The target is a YjbH domain-containing protein from the bacterium Vibrio parahaemolyticus, possibly one domain of a longer chain. The binder is a nanobody, a single antibody domain whose three loops (CDRs) usually do the recognizing. Every structure and every gain or loss of binding described here was computed, not measured at the bench. Residues are numbered sequentially along each chain as shown, not by an antibody scheme.

Target sequence: QPEQLSDVDWERVTEELDKIAGYQNTQLYVDENTVSIVGEQKKYRDRNEAHEKAAAILYNEMPNNIDTFTINERSRGLIGDQTVISKEKYRDFAEVNYINPNIEDATSTS

Starting nanobody sequence: EVQLVESGGGLVQPGGSLRLSCAASGRTSSIKNWAWFRQAPGQEREFVAGIILVGDKELYADSVRGRFTNSRDNSKNTLYLQMNSLRAEDTAVYYCAADTRVLLGNELEVSDMKYWGQGTLVTVSS

Predicted structure:
């Protein structure tokens, strides 16, 4: 994990979001303690699966002061759905994921 | 809130020059990314040139590189676009846009900009 935002390998993160989580043409933004991705989902119809993979990537690649991830889906050039993931709740979910593998417990969608 | 007002558009002959201005007001210290986009009739809005303030990165679309130059006057909270060697295909409404988030990357997208001006028309014609 990087110690600060300037140490983030954003090229690797965007490649992982593409190849693993299925988000193409992704931009990464930070506002205070929130990192937001904006991208087009091209791989998973079940967005819980995509959200889980994206959360795992961001959890591992962002510095510790980031406490919130947002996933903003772009479709036909417009941003539609936003999903907000608490890093703390995601971590708690991931540590016991063999019992309940549903990312929805850590997310909210608007 | 940030408000953006463009000016400086007009009619110019091919090969000519024009300088656009974008005056920002309001919470201007919150701006992290500041850019020009343009939209020709019947086309989608496209990136032209921009500045990512964190890291002081200047970005240009391939179609304008070498001909257009961004610059800022911080005392006036104004972004400028110097357009040289203008061509007919540069005809468009030019929009100033800004965003307040730190970009981890080097591309500015239309959908990602939070604040927009009303636009200023540039016509390049003989």
């Amino acid at each position: 994990q990087p110690e600060q935002l300037s140490d983030v390998d954003w090229e690797r993160v965007t490649e992982e979001l593409d190849k693993i989580a299925g988000y193409q043409n992704t931009q990464l933004y930070v506002d205070e303690n929130t990192v937001s991705i904006v991208g087009e989902q091209k791989k998973y119809r079940d967005r819980n699966e995509a959200h889980e993979k994206a959360a795992a990537i961001l959890y591992n690649e962002m510095p510790n002061n980031i406490d919130t991830f947002t996933i903003n889906e772009r479709s036909r050039g417009l941003i539609g759905d936003q999903t907000v993931i608490s890093k703390e709740k995601y971590r708690d979910f991931a540590e016991v994921n063999y019992i309940n593998p549903n990312i929805e417990d850590a997310t909210s969608t608007s | 809130e940030v408000q953006l007002v463009e000016s400086g558009g007009g009619l110019v002959q091919p090969g000519g020059s024009l300088r656009l201005s974008c005056a920002a007001s309001g919470r201007t210290s919150s701006i992290k990314n500041w850019a020009w986009f343009r939209q020709a009739p019947g086309q989608e809005r496209e990136f032209v040139a921009g500045i990512i303030l964190v890291g002081d990165k200047e970005l240009y679309a391939d179609s304008v590189r070498g001909r257009f130059t961004n610059s800022r006057d911080n005392s006036k909270n104004t972004l400028y676009l110097q357009m040289n060697s203008l061509r007919a295909e540069d005809t468009a409404v030019y929009y100033c846009a800004a965003d307040t988030r730190v970009l981890l990357g080097n591309e500015l997208e239309v959908s990602d900009m939070k604040y927009w001006g009303q636009g200023t028309l540039v016509t390049v014609s003989s």

The site centers on a target strand, Q27 to V30, with W10 on a nearby helix. The starting nanobody was modelled to reach it with CDR3, its third loop. Binder V102 and L104 formed backbone hydrogen bonds with target V30 and L28, so the loop ran along the strand like an extra strand. Around that core, binder R101, L103 and D112 met target Y29, N106 met W10, and E109 met Q27. S111 and D112 both reached target R74.

Each step tried one or two mutations on the parent sequence, meaning the best design so far.

## Step 1: V102->I with L103->I

Given V102->I and L103->I, the model would expect binding that was severely diminished. In the parent sequence, V102 lay against target V30 and paired with it through the backbone, while its neighbor L103 covered target Y29. With both changed, the model settled on no trustworthy placement, so there were no new contacts to read. All these side chains are greasy, and the old contacts don't explain the loss. The parent sequence stayed as it was.

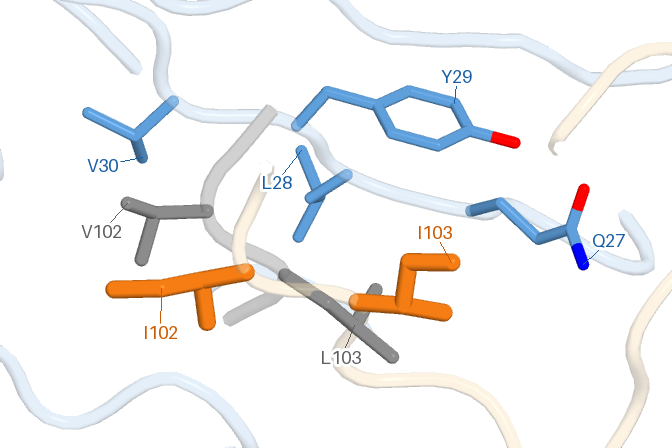
V102->I and L103->I near target residues Q27, L28, Y29 and V30, with the old side chains gray, the new ones orange and the target's residues blue. Dashes in these pictures mark polar contacts in a single prediction; a bond that most other predictions lack is treated as absent in the text.

## Step 2: G105->D with D112->Y

Logged: G105->D with D112->Y. Predicted affinity for the target: far worse. G105 had only grazed target W10, but D112 had done more, with a hydrogen bond to target Y29 and a salt bridge to target R74. The variant had no dependable modelled pose. Tyrosine has no negative charge to offer R74, which may have contributed, though the two mutations were never separated. Neither was kept.

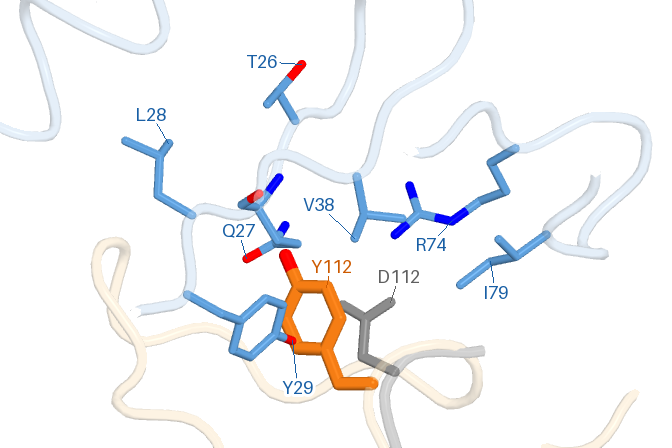
D112->Y laid onto the earlier design's pose, near target residues Y29, R74 and I79.

## Step 3: V102->L with L103->P

The way I see it, V102->L with L103->P was a heavy predicted loss for binding. The positions were those of step 1: V102 on target V30, L103 on target Y29. Again the model could not place the variant with confidence. Proline is rigid and has no backbone N-H to give, so it may have suited this strand-like loop poorly, but V102->L could share the blame. The parent sequence was unchanged.

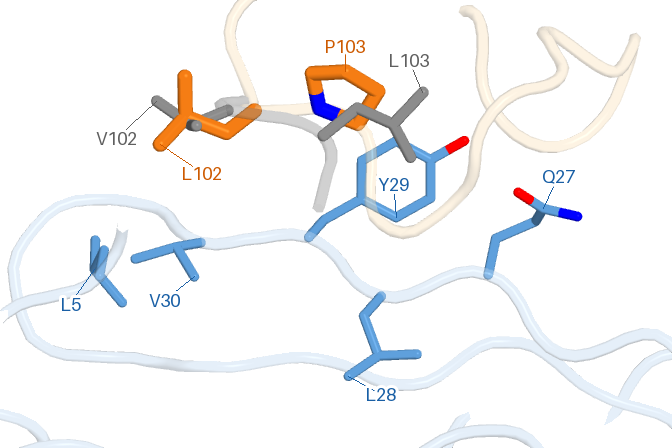
V102->L and L103->P laid onto the earlier design's pose, near target residues L5, Y29 and V30.

## Step 4: L104->T with S111->R

Predicted binding by the L104->T, S111->R variant trailed that of the parent sequence by a wide margin. L104 had rested on target V8 and V30 and formed a backbone hydrogen bond with L28. S111 had hydrogen-bonded to target R74 and touched I79. No reliable pose emerged for the pair. One plausible reason is charge: arginine at 111 would bring a second positive group toward R74. The parent sequence carried on without either mutation.

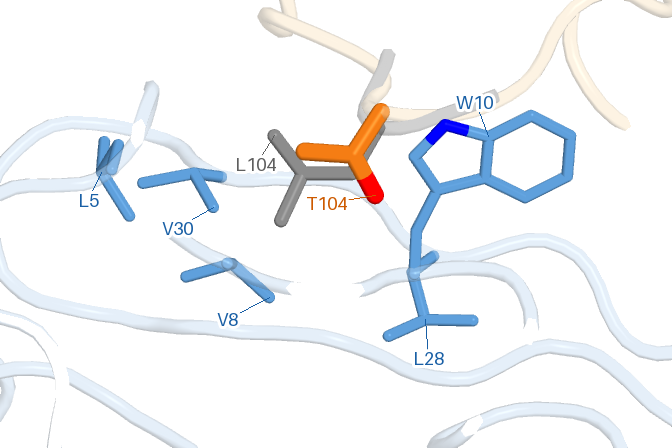
L104->T laid onto the earlier design's pose, near target residues V8, W10, L28 and V30.

## Step 5: R101->G with N106->D

Given R101->G and N106->D, the model would expect binding that was much diminished. R101 had lain against target Y29, and N106 against target W10. The variant's placement was too uncertain to interpret. Glycine has no side chain with which to cover Y29, a likely part of the problem, but the pair leaves N106->D equally open to suspicion. Both were dropped.

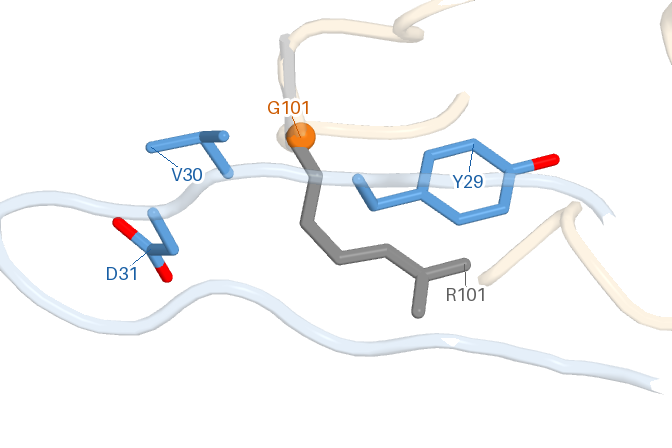
R101->G laid onto the earlier design's pose, near target residues Y29, V30 and D31.

## Step 6: L103->K with N106->S

Logged: L103->K with N106->S. Predicted affinity for the target: far worse. L103 had covered target Y29 with a greasy side chain, and N106 had touched target W10. Once more the model gave no pose worth trusting. Lysine places a charge where leucine had none, which may have cost contact with the ring of Y29, while serine is smaller than asparagine. The parent sequence still stood.

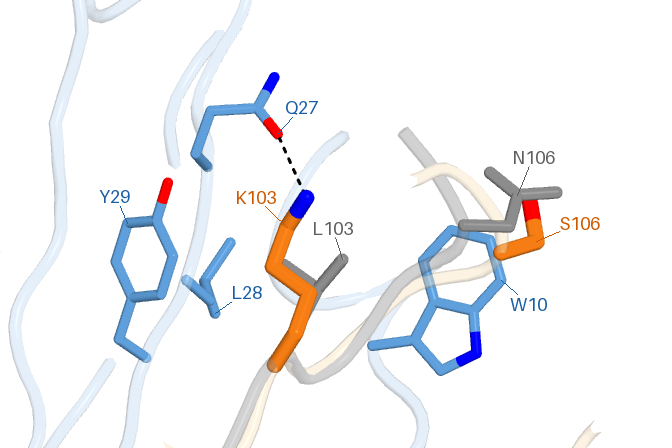
L103->K and N106->S near target residues W10, Q27, L28 and Y29.

## Step 7: L104->I with E109->L

The way I see it, L104->I with E109->L was a clear predicted gain for binding. I104 kept the backbone hydrogen bond with target L28 and the contact with V30, left V8, and now touched W10 and L28. L109 stayed on target Q27, as E109 had. Nearby, the backbone of binder E107 gained a hydrogen bond to Q27, while N106 let go of W10. A greasy side chain meeting W10 and L28 is a reasonable partial explanation, but the two mutations were not tested apart. Both were carried forward, so the parent sequence now had I104 and L109.

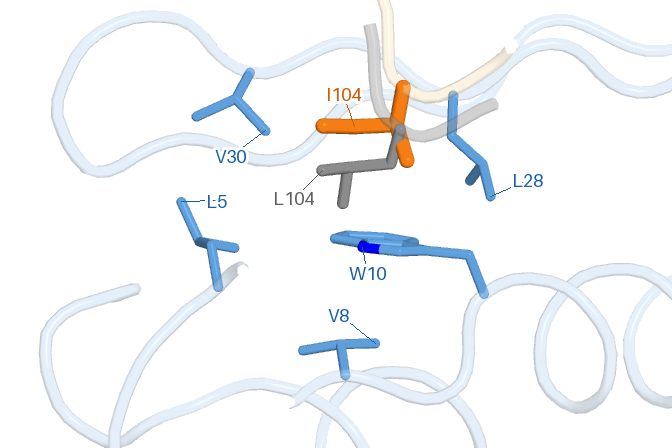
L104->I near target residues V8, W10, L28 and V30.

## Step 8: R101->V with I104->L

Predicted binding by the R101->V, I104->L variant fell far short of that of the parent sequence. This pair returned position 104 to its original leucine and took the arginine off target Y29. I104 had been touching target W10, L28 and V30. The variant could not be placed reliably. Valine is shorter than arginine and uncharged, which may have mattered, but the pair cannot say which change did the harm. The parent sequence kept R101 and I104.

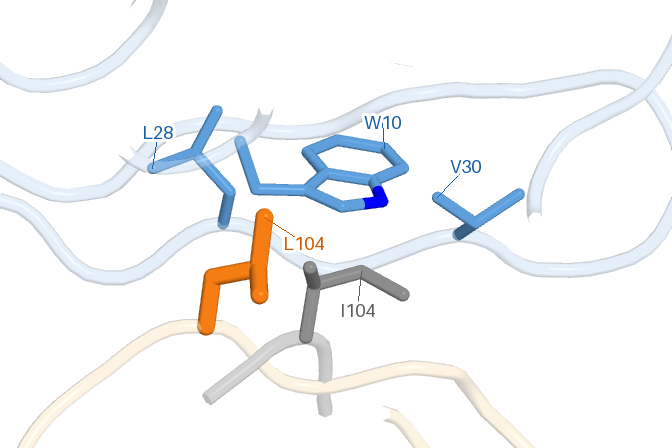
I104->L near target residues W10, L28 and V30.

## Step 9: L103->N

Given L103->N, the model would expect binding that was greatly diminished. This was a single mutation, so the result belongs to position 103 alone. N103 still touched target Y29, as L103 had, and binder R101 even gained a contact with target D31. The contact list therefore does not account for the loss. Asparagine's polarity, in place of a greasy side chain, is the likeliest suspect. L103 remained.

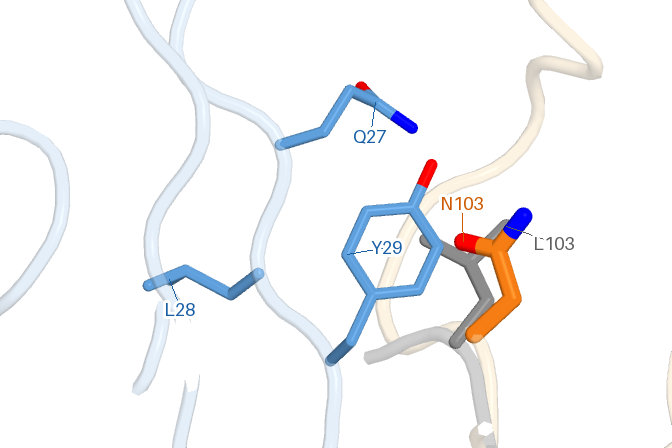
L103->N near target residues Q27, L28 and Y29.

## Step 10: R101->S

Logged: R101->S. Predicted affinity for the target: far worse. Here position 101 was tested by itself. R101 had lain along target Y29, and with serine the model found no convincing pose. Serine is much smaller and has no charge, so it probably could not replace the arginine's reach. R101 stayed in the parent sequence.

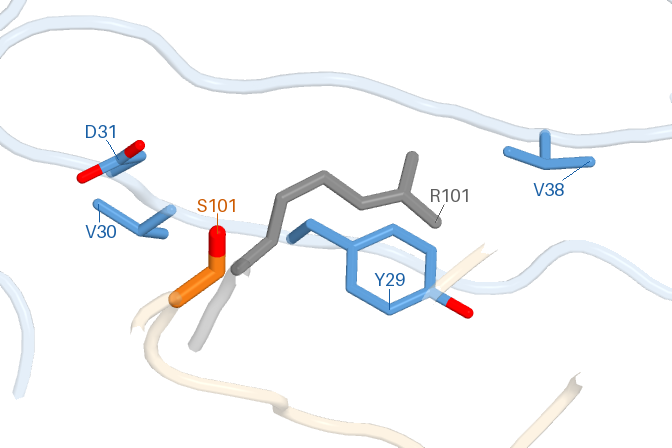
R101->S near target residues Y29, V30 and D31.

## Step 11: G55->N with V102->I

The way I see it, G55->N with V102->I was a clear predicted gain for binding. Position 55, in CDR2, had no steady target contact before or after. I102 kept the backbone hydrogen bond with target V30, though its side-chain contact there was no longer seen. Elsewhere, R101 reached target D31, the backbone of N106 hydrogen-bonded to Q27, and E107 formed a salt bridge with R74. In exchange, I104 lost L28 and V30, and L109 lost Q27. The new pairings of opposite charges may have outweighed those losses, but credit cannot be split between the mutations. The parent sequence now also carried N55 and I102.

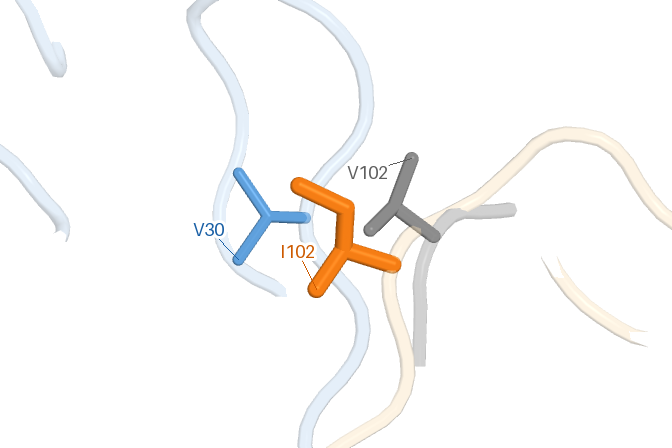
V102->I near target residue V30.

## Step 12: R101->Y with N106->E

Predicted binding by the R101->Y, N106->E variant trailed that of the parent sequence by a large margin. Y101 kept the contact with target D31 but lost Y29. E106 preserved the backbone hydrogen bond to target Q27, and I104 regained L28, yet E107 lost its salt bridge with R74. Tyrosine lacks the positive charge that arginine held beside D31, a plausible reason, although N106->E was changed too. Neither was kept.

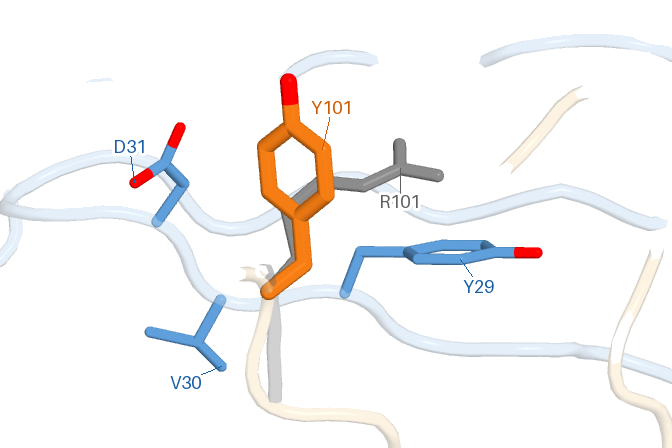
R101->Y near target residues Y29, V30 and D31.

## Step 13: S111->Y

Given S111->Y, the model would expect binding that was far weaker. By now S111 made only marginal contact with target I79. Y111 touched target G77 instead, and binder E107 lost its salt bridge with R74. Tyrosine is far bulkier than serine and may have disturbed that neighborhood. The parent sequence kept S111.

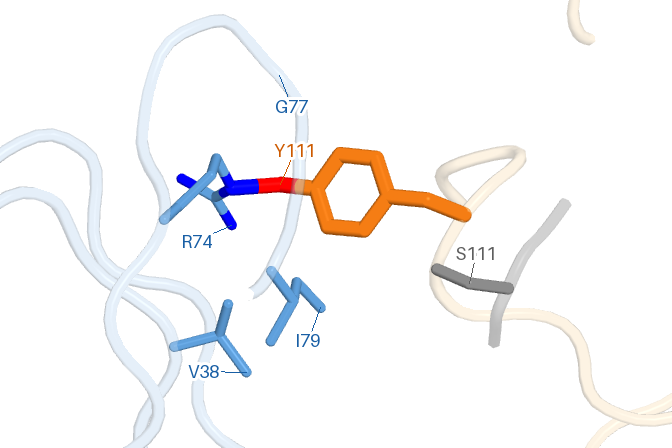
S111->Y near target residues V38, R74, G77 and I79.

## Step 14: L103->M with D112->V

Logged: L103->M with D112->V. Predicted affinity for the target: far worse. L103 had been touching target Q27 and Y29, and D112 had been hydrogen-bonded to Y29. The model gave no firm pose for the variant. Valine's side chain cannot hydrogen-bond, so losing that link to Y29 is a fair suspicion, but L103->M was not ruled out. Both were set aside.

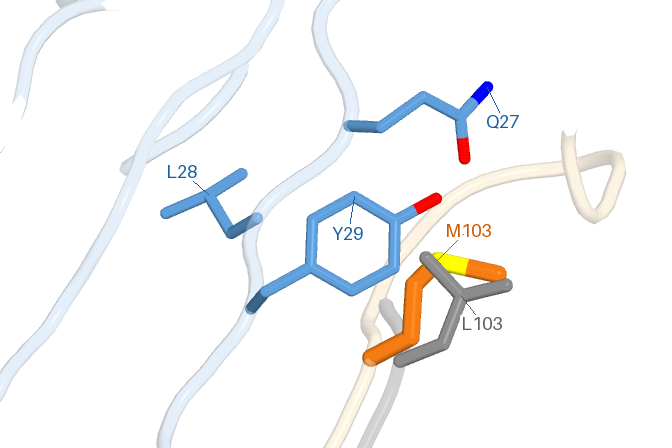
L103->M near target residues Q27, L28 and Y29.

## Step 15: I104->V with G105->D

The way I see it, I104->V with G105->D was a severe predicted loss for binding. I104 had touched target W10 and shared a backbone hydrogen bond with L28, while G105 had only skimmed T26 and Q27. No pose could be trusted afterward. Aspartate adds bulk and charge where glycine had neither, which may have hurt, though valine is also smaller than isoleucine. The parent sequence was left alone.

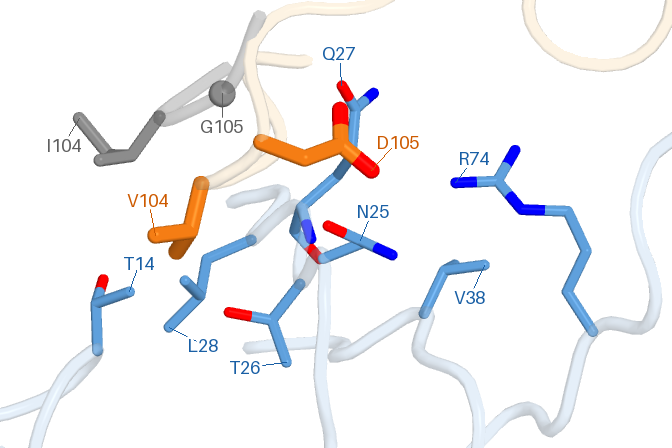
I104->V and G105->D laid onto the earlier design's pose, near target residues T26, Q27 and L28.

## Step 16: L103->I

Predicted binding by the L103->I variant clearly surpassed that of the parent sequence. I103 touched target Q27 and Y29, just as L103 had. The differences lay elsewhere: in CDR2, V54 met target S6 and K57 formed a salt bridge with E11, while in CDR3 I102 reached L5. N106 lost its backbone hydrogen bond to Q27, and E107 its salt bridge with R74. The added greasy contact and the new K57 salt bridge may have tipped the balance. L103->I joined the parent sequence.

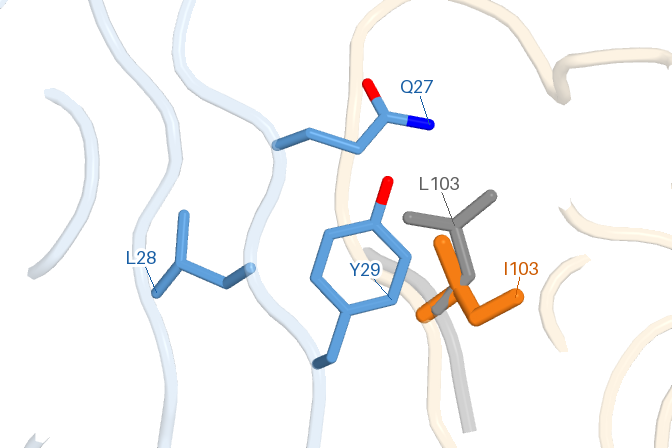
L103->I near target residues Q27, L28 and Y29.

## The final design

The last parent sequence was the best overall, with a very large predicted improvement over the start. It carried G55->N, V102->I, L103->I, L104->I and E109->L.

Final nanobody sequence: EVQLVESGGGLVQPGGSLRLSCAASGRTSSIKNWAWFRQAPGQEREFVAGIILVNDKELYADSVRGRFTNSRDNSKNTLYLQMNSLRAEDTAVYYCAADTRIIIGNELLVSDMKYWGQGTLVTVSS

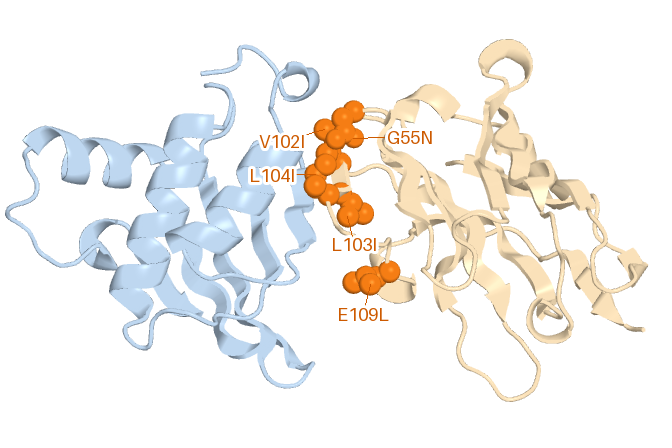
The whole final complex, with the target pale blue, the binder pale orange and the side chains that differ from the start shown as orange spheres.

## What this target wants from a binder

The predictions favor a CDR3 that runs along the target strand from Q27 to V30, with greasy side chains at 102, 103 and 104. Isoleucine filled all three in the best design, with backbone hydrogen bonds from 102 to V30 and from 104 to L28. Background mattered, though: V102->I with L103->I failed badly in the starting sequence, yet both were present at the end. At 103, asparagine alone was costly, so polarity there looks unwise.

Position 101 favors arginine, which lies by target Y29 and D31. Serine alone brought a large predicted loss, and glycine, valine and tyrosine lost in pairs. Position 112 favors aspartate, hydrogen-bonded to Y29, though its replacements were only tried alongside other mutations. Position 111 favors a small serine: tyrosine failed alone and arginine failed in a pair.

Other lessons are softer. Aspartate at 105 lost both times, and aspartate, serine and glutamate all lost at 106, but always with a partner mutation. Leucine at 109 and asparagine at 55 came in with winning pairs, so their own worth is unproven. In CDR2, a lysine at 57 facing target E11 and a small greasy residue at 54 near S6 appear useful, though neither position was mutated. Whether any of these designs truly binds remains unknown.